Side-chain swaps in a minibinder against a DUF6932 family protein

The target was a DUF6932 family protein from Flavobacteriaceae.

Target sequence: MIKFDKYGNPQPPGVVNIQLADFKLVFVDNFGTSKTRTLIFEKYEGYVTDFKNQINNEFDHWLNGSYSTKKENPNDIDLINIVNFSEELNSKQNELRSFLTVGGSKEKYLVDGYFIPVYEKNDPRYVITEHWLNHWADFFGRDRNDRQKTLFEVTFD

Starting binder sequence: QYSEEFKELLKEVYELVKEAEENDGEEAEEELEKRAEEIYDYAVAKLNFDEFIEVNHAVESLLLKLRRRR

All structures and binding outcomes described here were predicted by computation rather than measured.

The first trial put tryptophan in place of Glu54, asparagine in place of His57 and glutamine in place of Glu60, all in the binder's third helix. Computed binding went up. Glu54 had only grazed the target's Ile128, whereas tryptophan lay against Ile128, His131 and Trp132. Asn57 kept the histidine's hydrogen bond to the backbone of target Phe115 and traded one with Trp132 for one with Trp136. Gln60 stayed against target Tyr114 and Trp136 and added Val102. More covered surface and less charge beside aromatic rings may both have helped, but no swap could be credited alone. This design became the baseline.

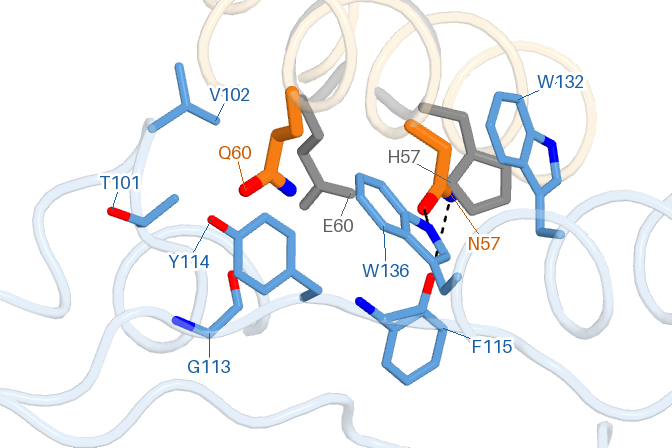
Glutamine in place of Glu60 and asparagine in place of His57 near target Tyr114, Phe115, Trp132 and Trp136, with old side chains gray, new ones orange and target residues blue. Dashes in these pictures mark polar contacts in a single prediction; some don't hold up in repeat predictions, and the text doesn't count them.

The second trial put lysine in place of Phe49, early in the third helix, and the design ranked far worse. The phenyl ring had nestled among the target's Phe85, Leu89, Asn90, Phe115 and Pro117. Lysine touched only Asn90, and the backbone hydrogen bonds from binder residues 44, 47 and 49 to target Gln93 disappeared. A flexible, charged chain was probably a poor filling for this largely nonpolar pocket. Phe49 was kept.

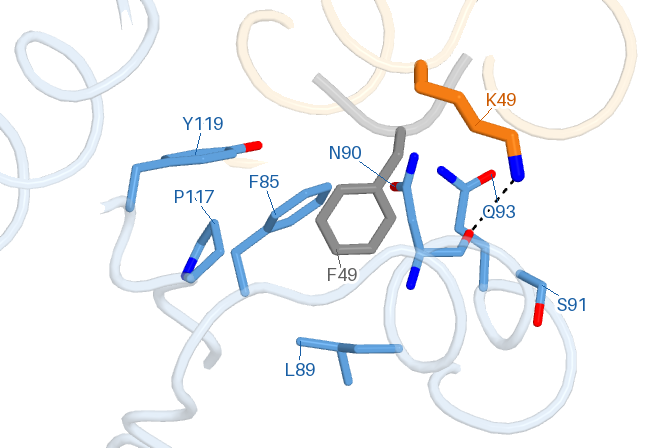
Lysine in place of Phe49, with target Phe85, Leu89, Asn90, Gln93 and Pro117.

Serine in place of the binder's Gln60, the third trial, left computed binding about the same. The shorter side chain still met target Tyr114 and Trp136, and although it lost Val102, the binder's Val59 picked up that contact. Glutamine's length therefore seemed dispensable. The baseline stood.

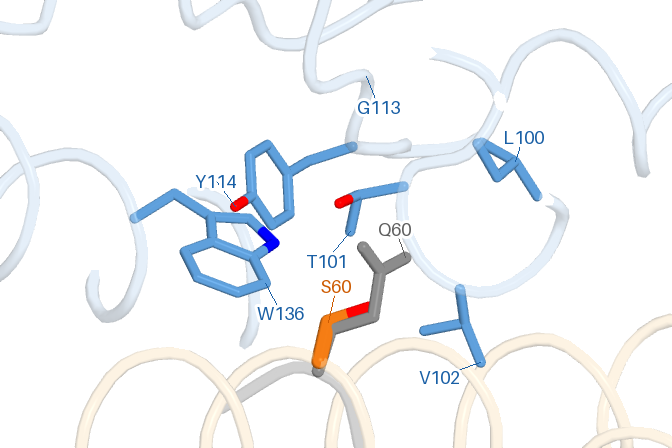
Serine in place of Gln60, with target Val102, Tyr114 and Trp136.

The fourth trial put tryptophan in place of Tyr40, in the second helix, and outperformed the baseline in silico. Tyrosine had rested on the target's Leu100 and Val102. Tryptophan kept Val102 and exchanged Leu100 for Arg97 and Gly103, while the binder's Val44 also met Arg97. The broader ring plausibly suited this surface, since an indole can lie flat over a glycine and alongside an arginine. Trp40 joined the three earlier swaps in the new baseline.

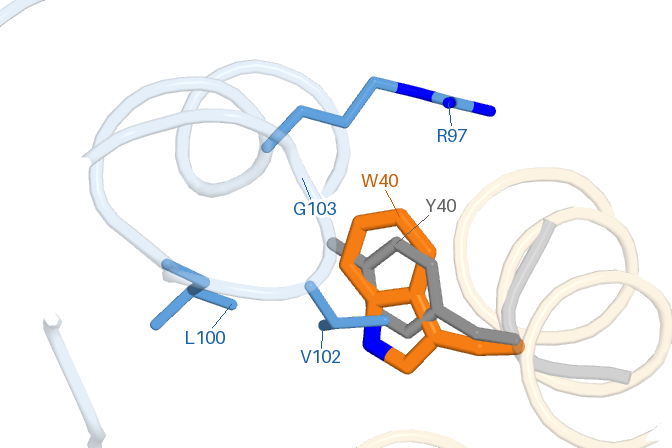
Tryptophan in place of Tyr40, with target Arg97, Leu100, Val102 and Gly103.

In the fifth trial, lysine in place of Leu64, late in the third helix, was predicted to be harmless. Leucine had sat among the target's Tyr114, Trp136, Phe139 and Phe140. Lysine kept both phenylalanines against its hydrocarbon stem and formed salt bridges with target Asp78 and Asp112. These may have offset the lost contacts with Tyr114 and Trp136. With no net gain, Leu64 stayed.

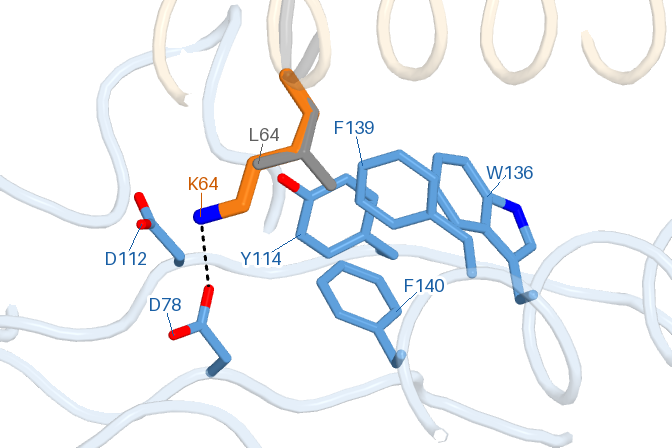
Lysine in place of Leu64, with target Asp78, Asp112, Tyr114, Trp136, Phe139 and Phe140.

The sixth trial, isoleucine in place of the binder's Asn57, underperformed in silico. Isoleucine still touched target Trp132 but could not reproduce the hydrogen bonds to Trp136 and the Phe115 backbone. Covering a polar backbone group without offering it a partner is generally costly, which may explain the drop. Asn57 was retained.

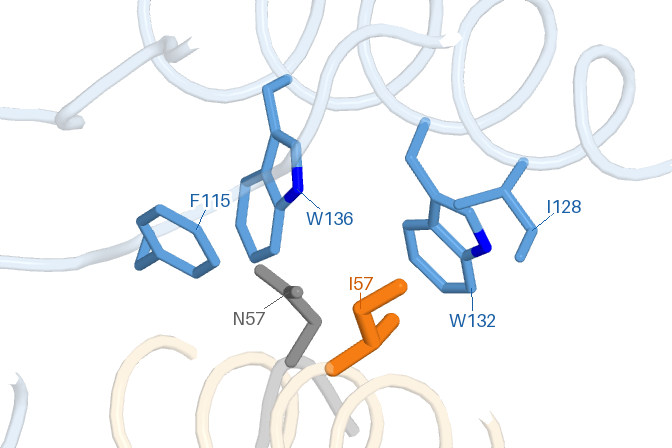
Isoleucine in place of Asn57, with target Phe115, Trp132 and Trp136.

The seventh trial put phenylalanine in place of Leu63, in the third helix, and ranked about level with the baseline. Either side chain contacted only the target's Val102, so the larger ring apparently found nothing more to cover. The swap was not adopted.

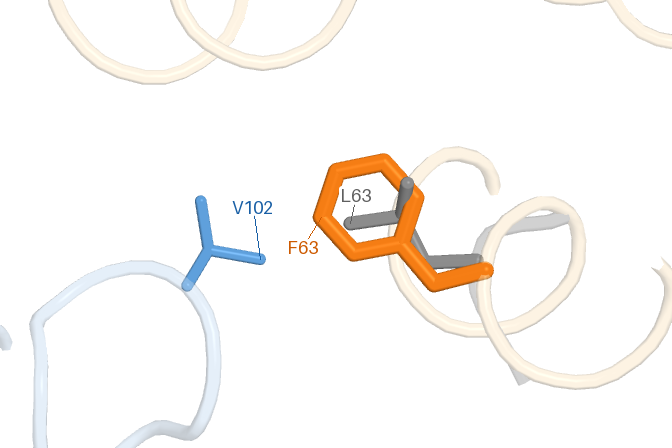
Phenylalanine in place of Leu63, with target Val102.

The eighth trial combined arginine in place of Glu37, leucine in place of Trp54 and aspartate in place of Ser61. Computed binding went down. Arg37, in the second helix, leaned on target Val102, which glutamate had only brushed. In the third helix, Leu54 kept target Ile128 but lost His131 and Trp132. Asp61 preserved serine's hydrogen bond to target His135 while shifting from Trp136 to Trp132. The smaller side chain at 54 and the new charge beside a tryptophan were both plausible causes, and the trial could not separate them. None of these swaps was carried forward.

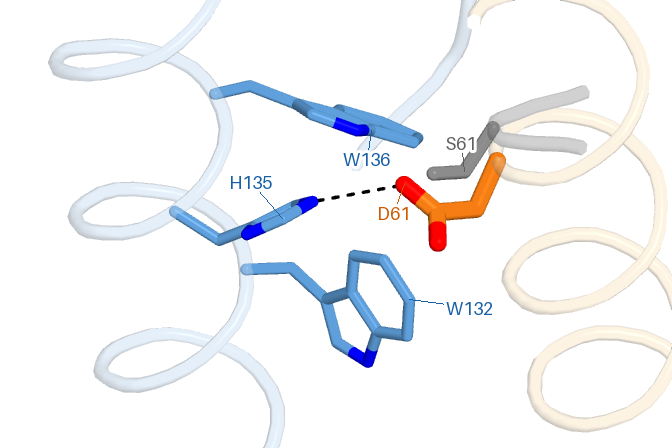
Aspartate in place of Ser61, with target Trp132, His135 and Trp136.

With phenylalanine in place of Asn57, the ninth trial gave a design expected to be a weaker binder. Like isoleucine, the ring touched target Trp132 and forfeited both hydrogen bonds. The starting histidine had shared asparagine's bond to the target's Phe115 backbone, so the position appeared to call for a polar group even in aromatic surroundings. Asn57 again stayed.

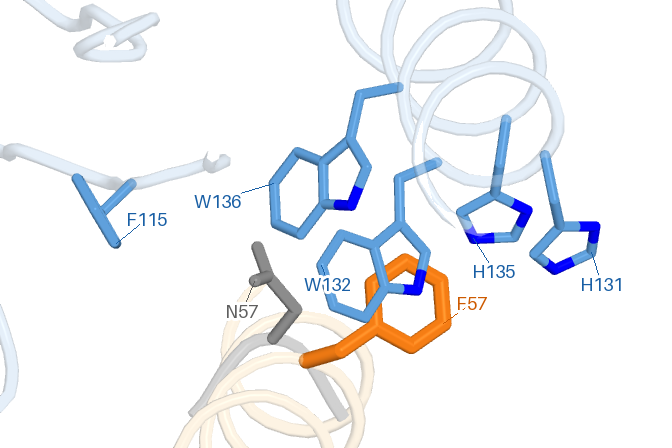
Phenylalanine in place of Asn57, with target Phe115, Trp132 and Trp136.

The tenth trial put phenylalanine in place of Ile53, in the third helix, and was predicted to be harmful. Isoleucine had touched the target's Phe115, Pro117 and Ile128. The ring kept the first two but reached Leu96 instead of Ile128, and the binder's neighboring Trp54 lost Trp132. The extra bulk may have disturbed an already close fit. Ile53 was kept.

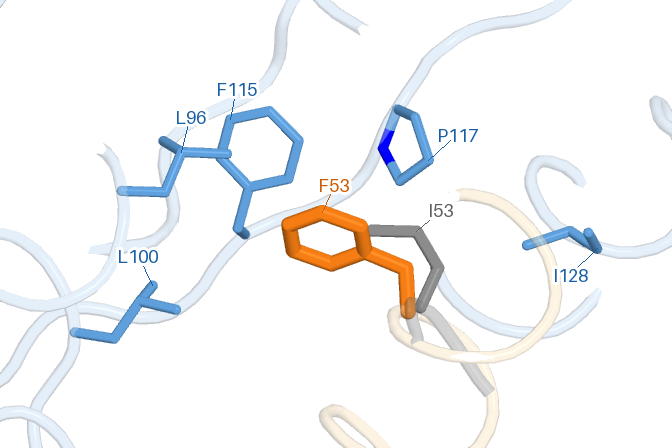
Phenylalanine in place of Ile53, with target Leu96, Phe115, Pro117 and Ile128.

Leucine in place of the binder's Glu37, the eleventh trial, made no real difference to computed binding. It turned a glancing contact with target Val102 into a steady one, but a small nonpolar addition at the rim of the interface seemed to count for little. The baseline was unchanged.

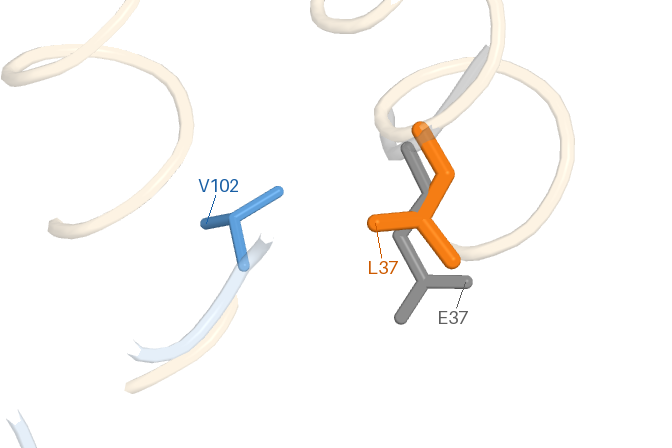
Leucine in place of Glu37, with target Val102.

The twelfth trial put alanine in place of Val44, threonine in place of Asp50 and glutamate in place of Arg67, and the design performed much like the baseline in silico. Ala44, in the second helix, kept the backbone hydrogen bond to target Gln93 and the contact with Arg97. In the third helix, Thr50 still hydrogen-bonded to target Tyr119 but gave up Ile128 and the salt bridge to Arg125. Glu67 lost arginine's salt bridges to target Asp78 and Asp112. These ion pairs may have been worth little, as is common near water, though new contacts from the binder's Phe49 and Phe52 could have compensated. The swaps were set aside.

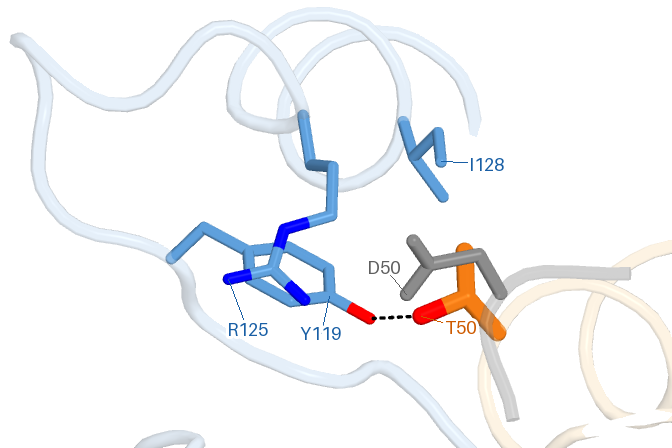
Threonine in place of Asp50, with target Tyr119, Arg125 and Ile128.

The thirteenth trial again put alanine in place of Val44 and threonine in place of Asp50, now with arginine in place of Glu22. It too ranked about the same. Position 22, in the first helix, made no lasting contact with the target in either form. Ala44 and Thr50 kept their hydrogen bonds to target Gln93 and Tyr119, while the salt bridges from binder residues 41 and 50 to target Arg97 and Arg125 were lost. Because position 44 bonded through its backbone, a smaller side chain could presumably serve. The baseline remained.

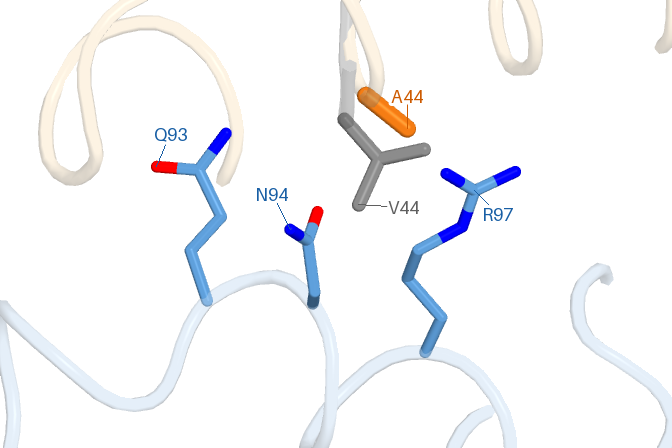
Alanine in place of Val44, with target Gln93, Asn94 and Arg97.

In the fourteenth trial, isoleucine in place of the binder's Arg67 was predicted to be neutral. The salt bridges to target Asp78 and Asp112 vanished, leaving only a faint contact with Arg144. Made alone, this swap strengthened the inference that those bridges contributed little. It was not carried forward.

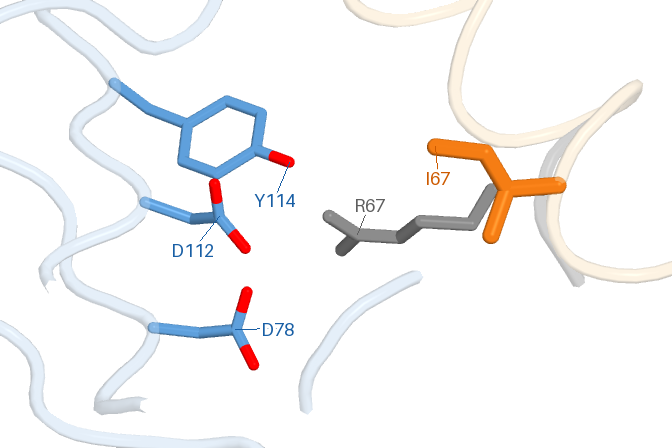
Isoleucine in place of Arg67, with target Asp78, Asp112 and Tyr114.

The fifteenth trial put phenylalanine in place of Asn56, in the third helix, and computed binding fell sharply. Asparagine had only skimmed the target's Leu100, Val102 and Phe115, whereas the ring pressed against Leu100, Tyr114 and Phe115. Elsewhere, the binder's Gln60 lost a hydrogen bond to the backbone of target Gly113, Trp40 lost Gly103 and Leu63 lost Val102. The ring may have wedged the surfaces apart, although the contacts did not fully account for so large a drop. Asn56 was kept.

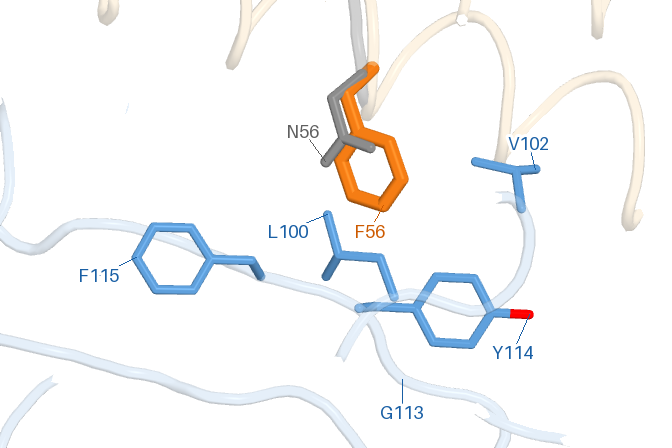
Phenylalanine in place of Asn56, with target Leu100, Val102, Tyr114 and Phe115.

Alanine in place of the binder's Asp50, the sixteenth trial, left the ranking essentially unchanged. It removed the hydrogen bond to target Tyr119, the salt bridge to Arg125 and most of the contact with Ile128. Even the hydrogen bond that threonine had preserved thus appeared optional. The baseline kept Asp50.

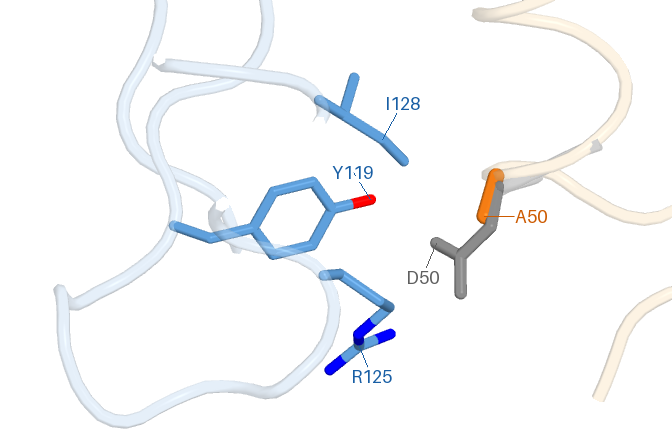
Alanine in place of Asp50, with target Tyr119, Arg125 and Ile128.

The seventeenth trial put arginine in place of Phe49, arginine in place of Lys65 and histidine in place of Arg67. The design was expected to be a much weaker binder. Arg49 hydrogen-bonded to target Gln93 and the backbone of Leu89 and Asn90, but abandoned Phe85, Phe115 and Pro117. Position 65 hardly reached the target before or after, and His67 made no steady contact. Position 49 was the likeliest cause, since lysine alone there had been very costly and position 67 had tolerated other swaps, but this trial did not isolate it. All three swaps were dropped.

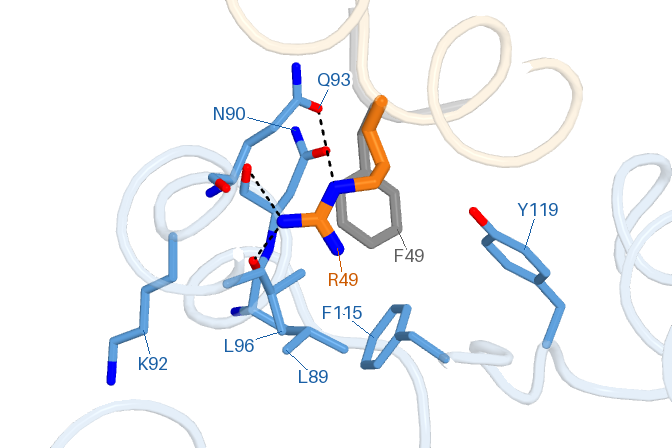
Arginine in place of Phe49, with target Leu89, Asn90, Gln93 and Phe115.

The eighteenth trial put asparagine in place of Leu47, in the loop between the second and third helices, and the design ranked worse. The backbone hydrogen bond to target Gln93 survived, though the binder's Val44 and Leu63 lost side-chain contacts with Gln93 and Val102, respectively. The contacts offered no clear explanation, but leucine may have steadied the binder's own loop. Leu47 stayed.

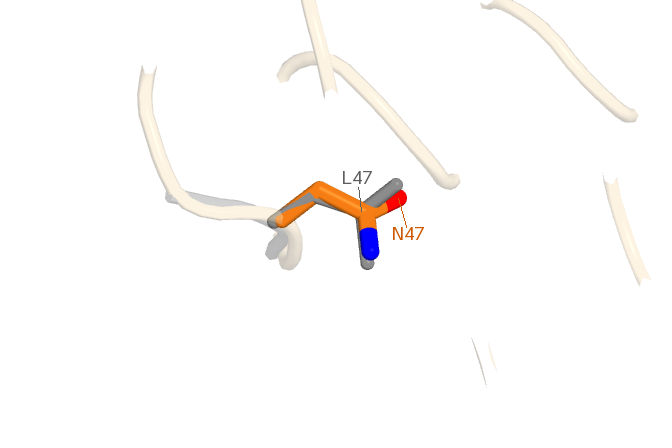
Asparagine in place of Leu47, with no target residue close enough to be drawn.

The best design overall came from the fourth trial. It carried Trp40, Trp54, Asn57 and Gln60, ranked far better than the start and had a confidently predicted interface.

Final binder sequence: QYSEEFKELLKEVYELVKEAEENDGEEAEEELEKRAEEIWDYAVAKLNFDEFIWVNNAVQSLLLKLRRRR

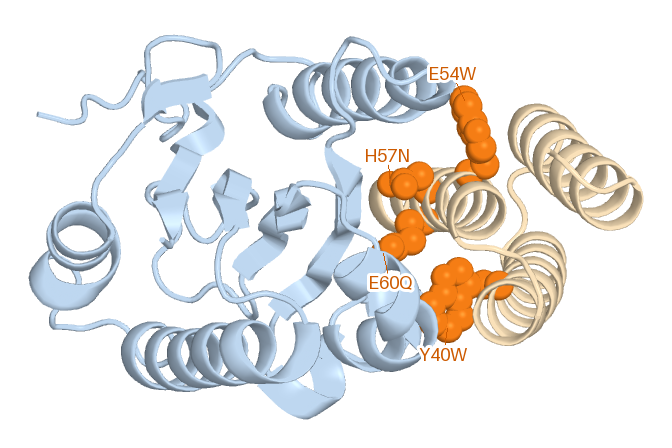
The final complex, with the target pale blue, the binder pale orange and the side chains that differ from the start as orange spheres.

For this target, the predictions favored a nonpolar core with a precisely placed polar group. At binder position 49 they favored phenylalanine in the pocket around target Phe85, Leu89 and Pro117, and at 40 tryptophan over target Arg97, Val102 and Gly103. At 53 they preferred isoleucine to a bulkier ring, and at 57 a side chain such as asparagine that could hydrogen-bond to the target's Phe115 backbone. Tryptophan at 54, against target Ile128, His131 and Trp132, belonged to the best design but was never tested alone.

Binder positions 37, 50, 60, 63, 64 and 67 each accepted a single swap with little predicted effect, and the salt bridges from 50 and 67 appeared expendable. The predictions argued against a positive charge at 49, a nonpolar side chain at 57, a bulky ring at 53 or especially 56, and asparagine in place of the loop's Leu47.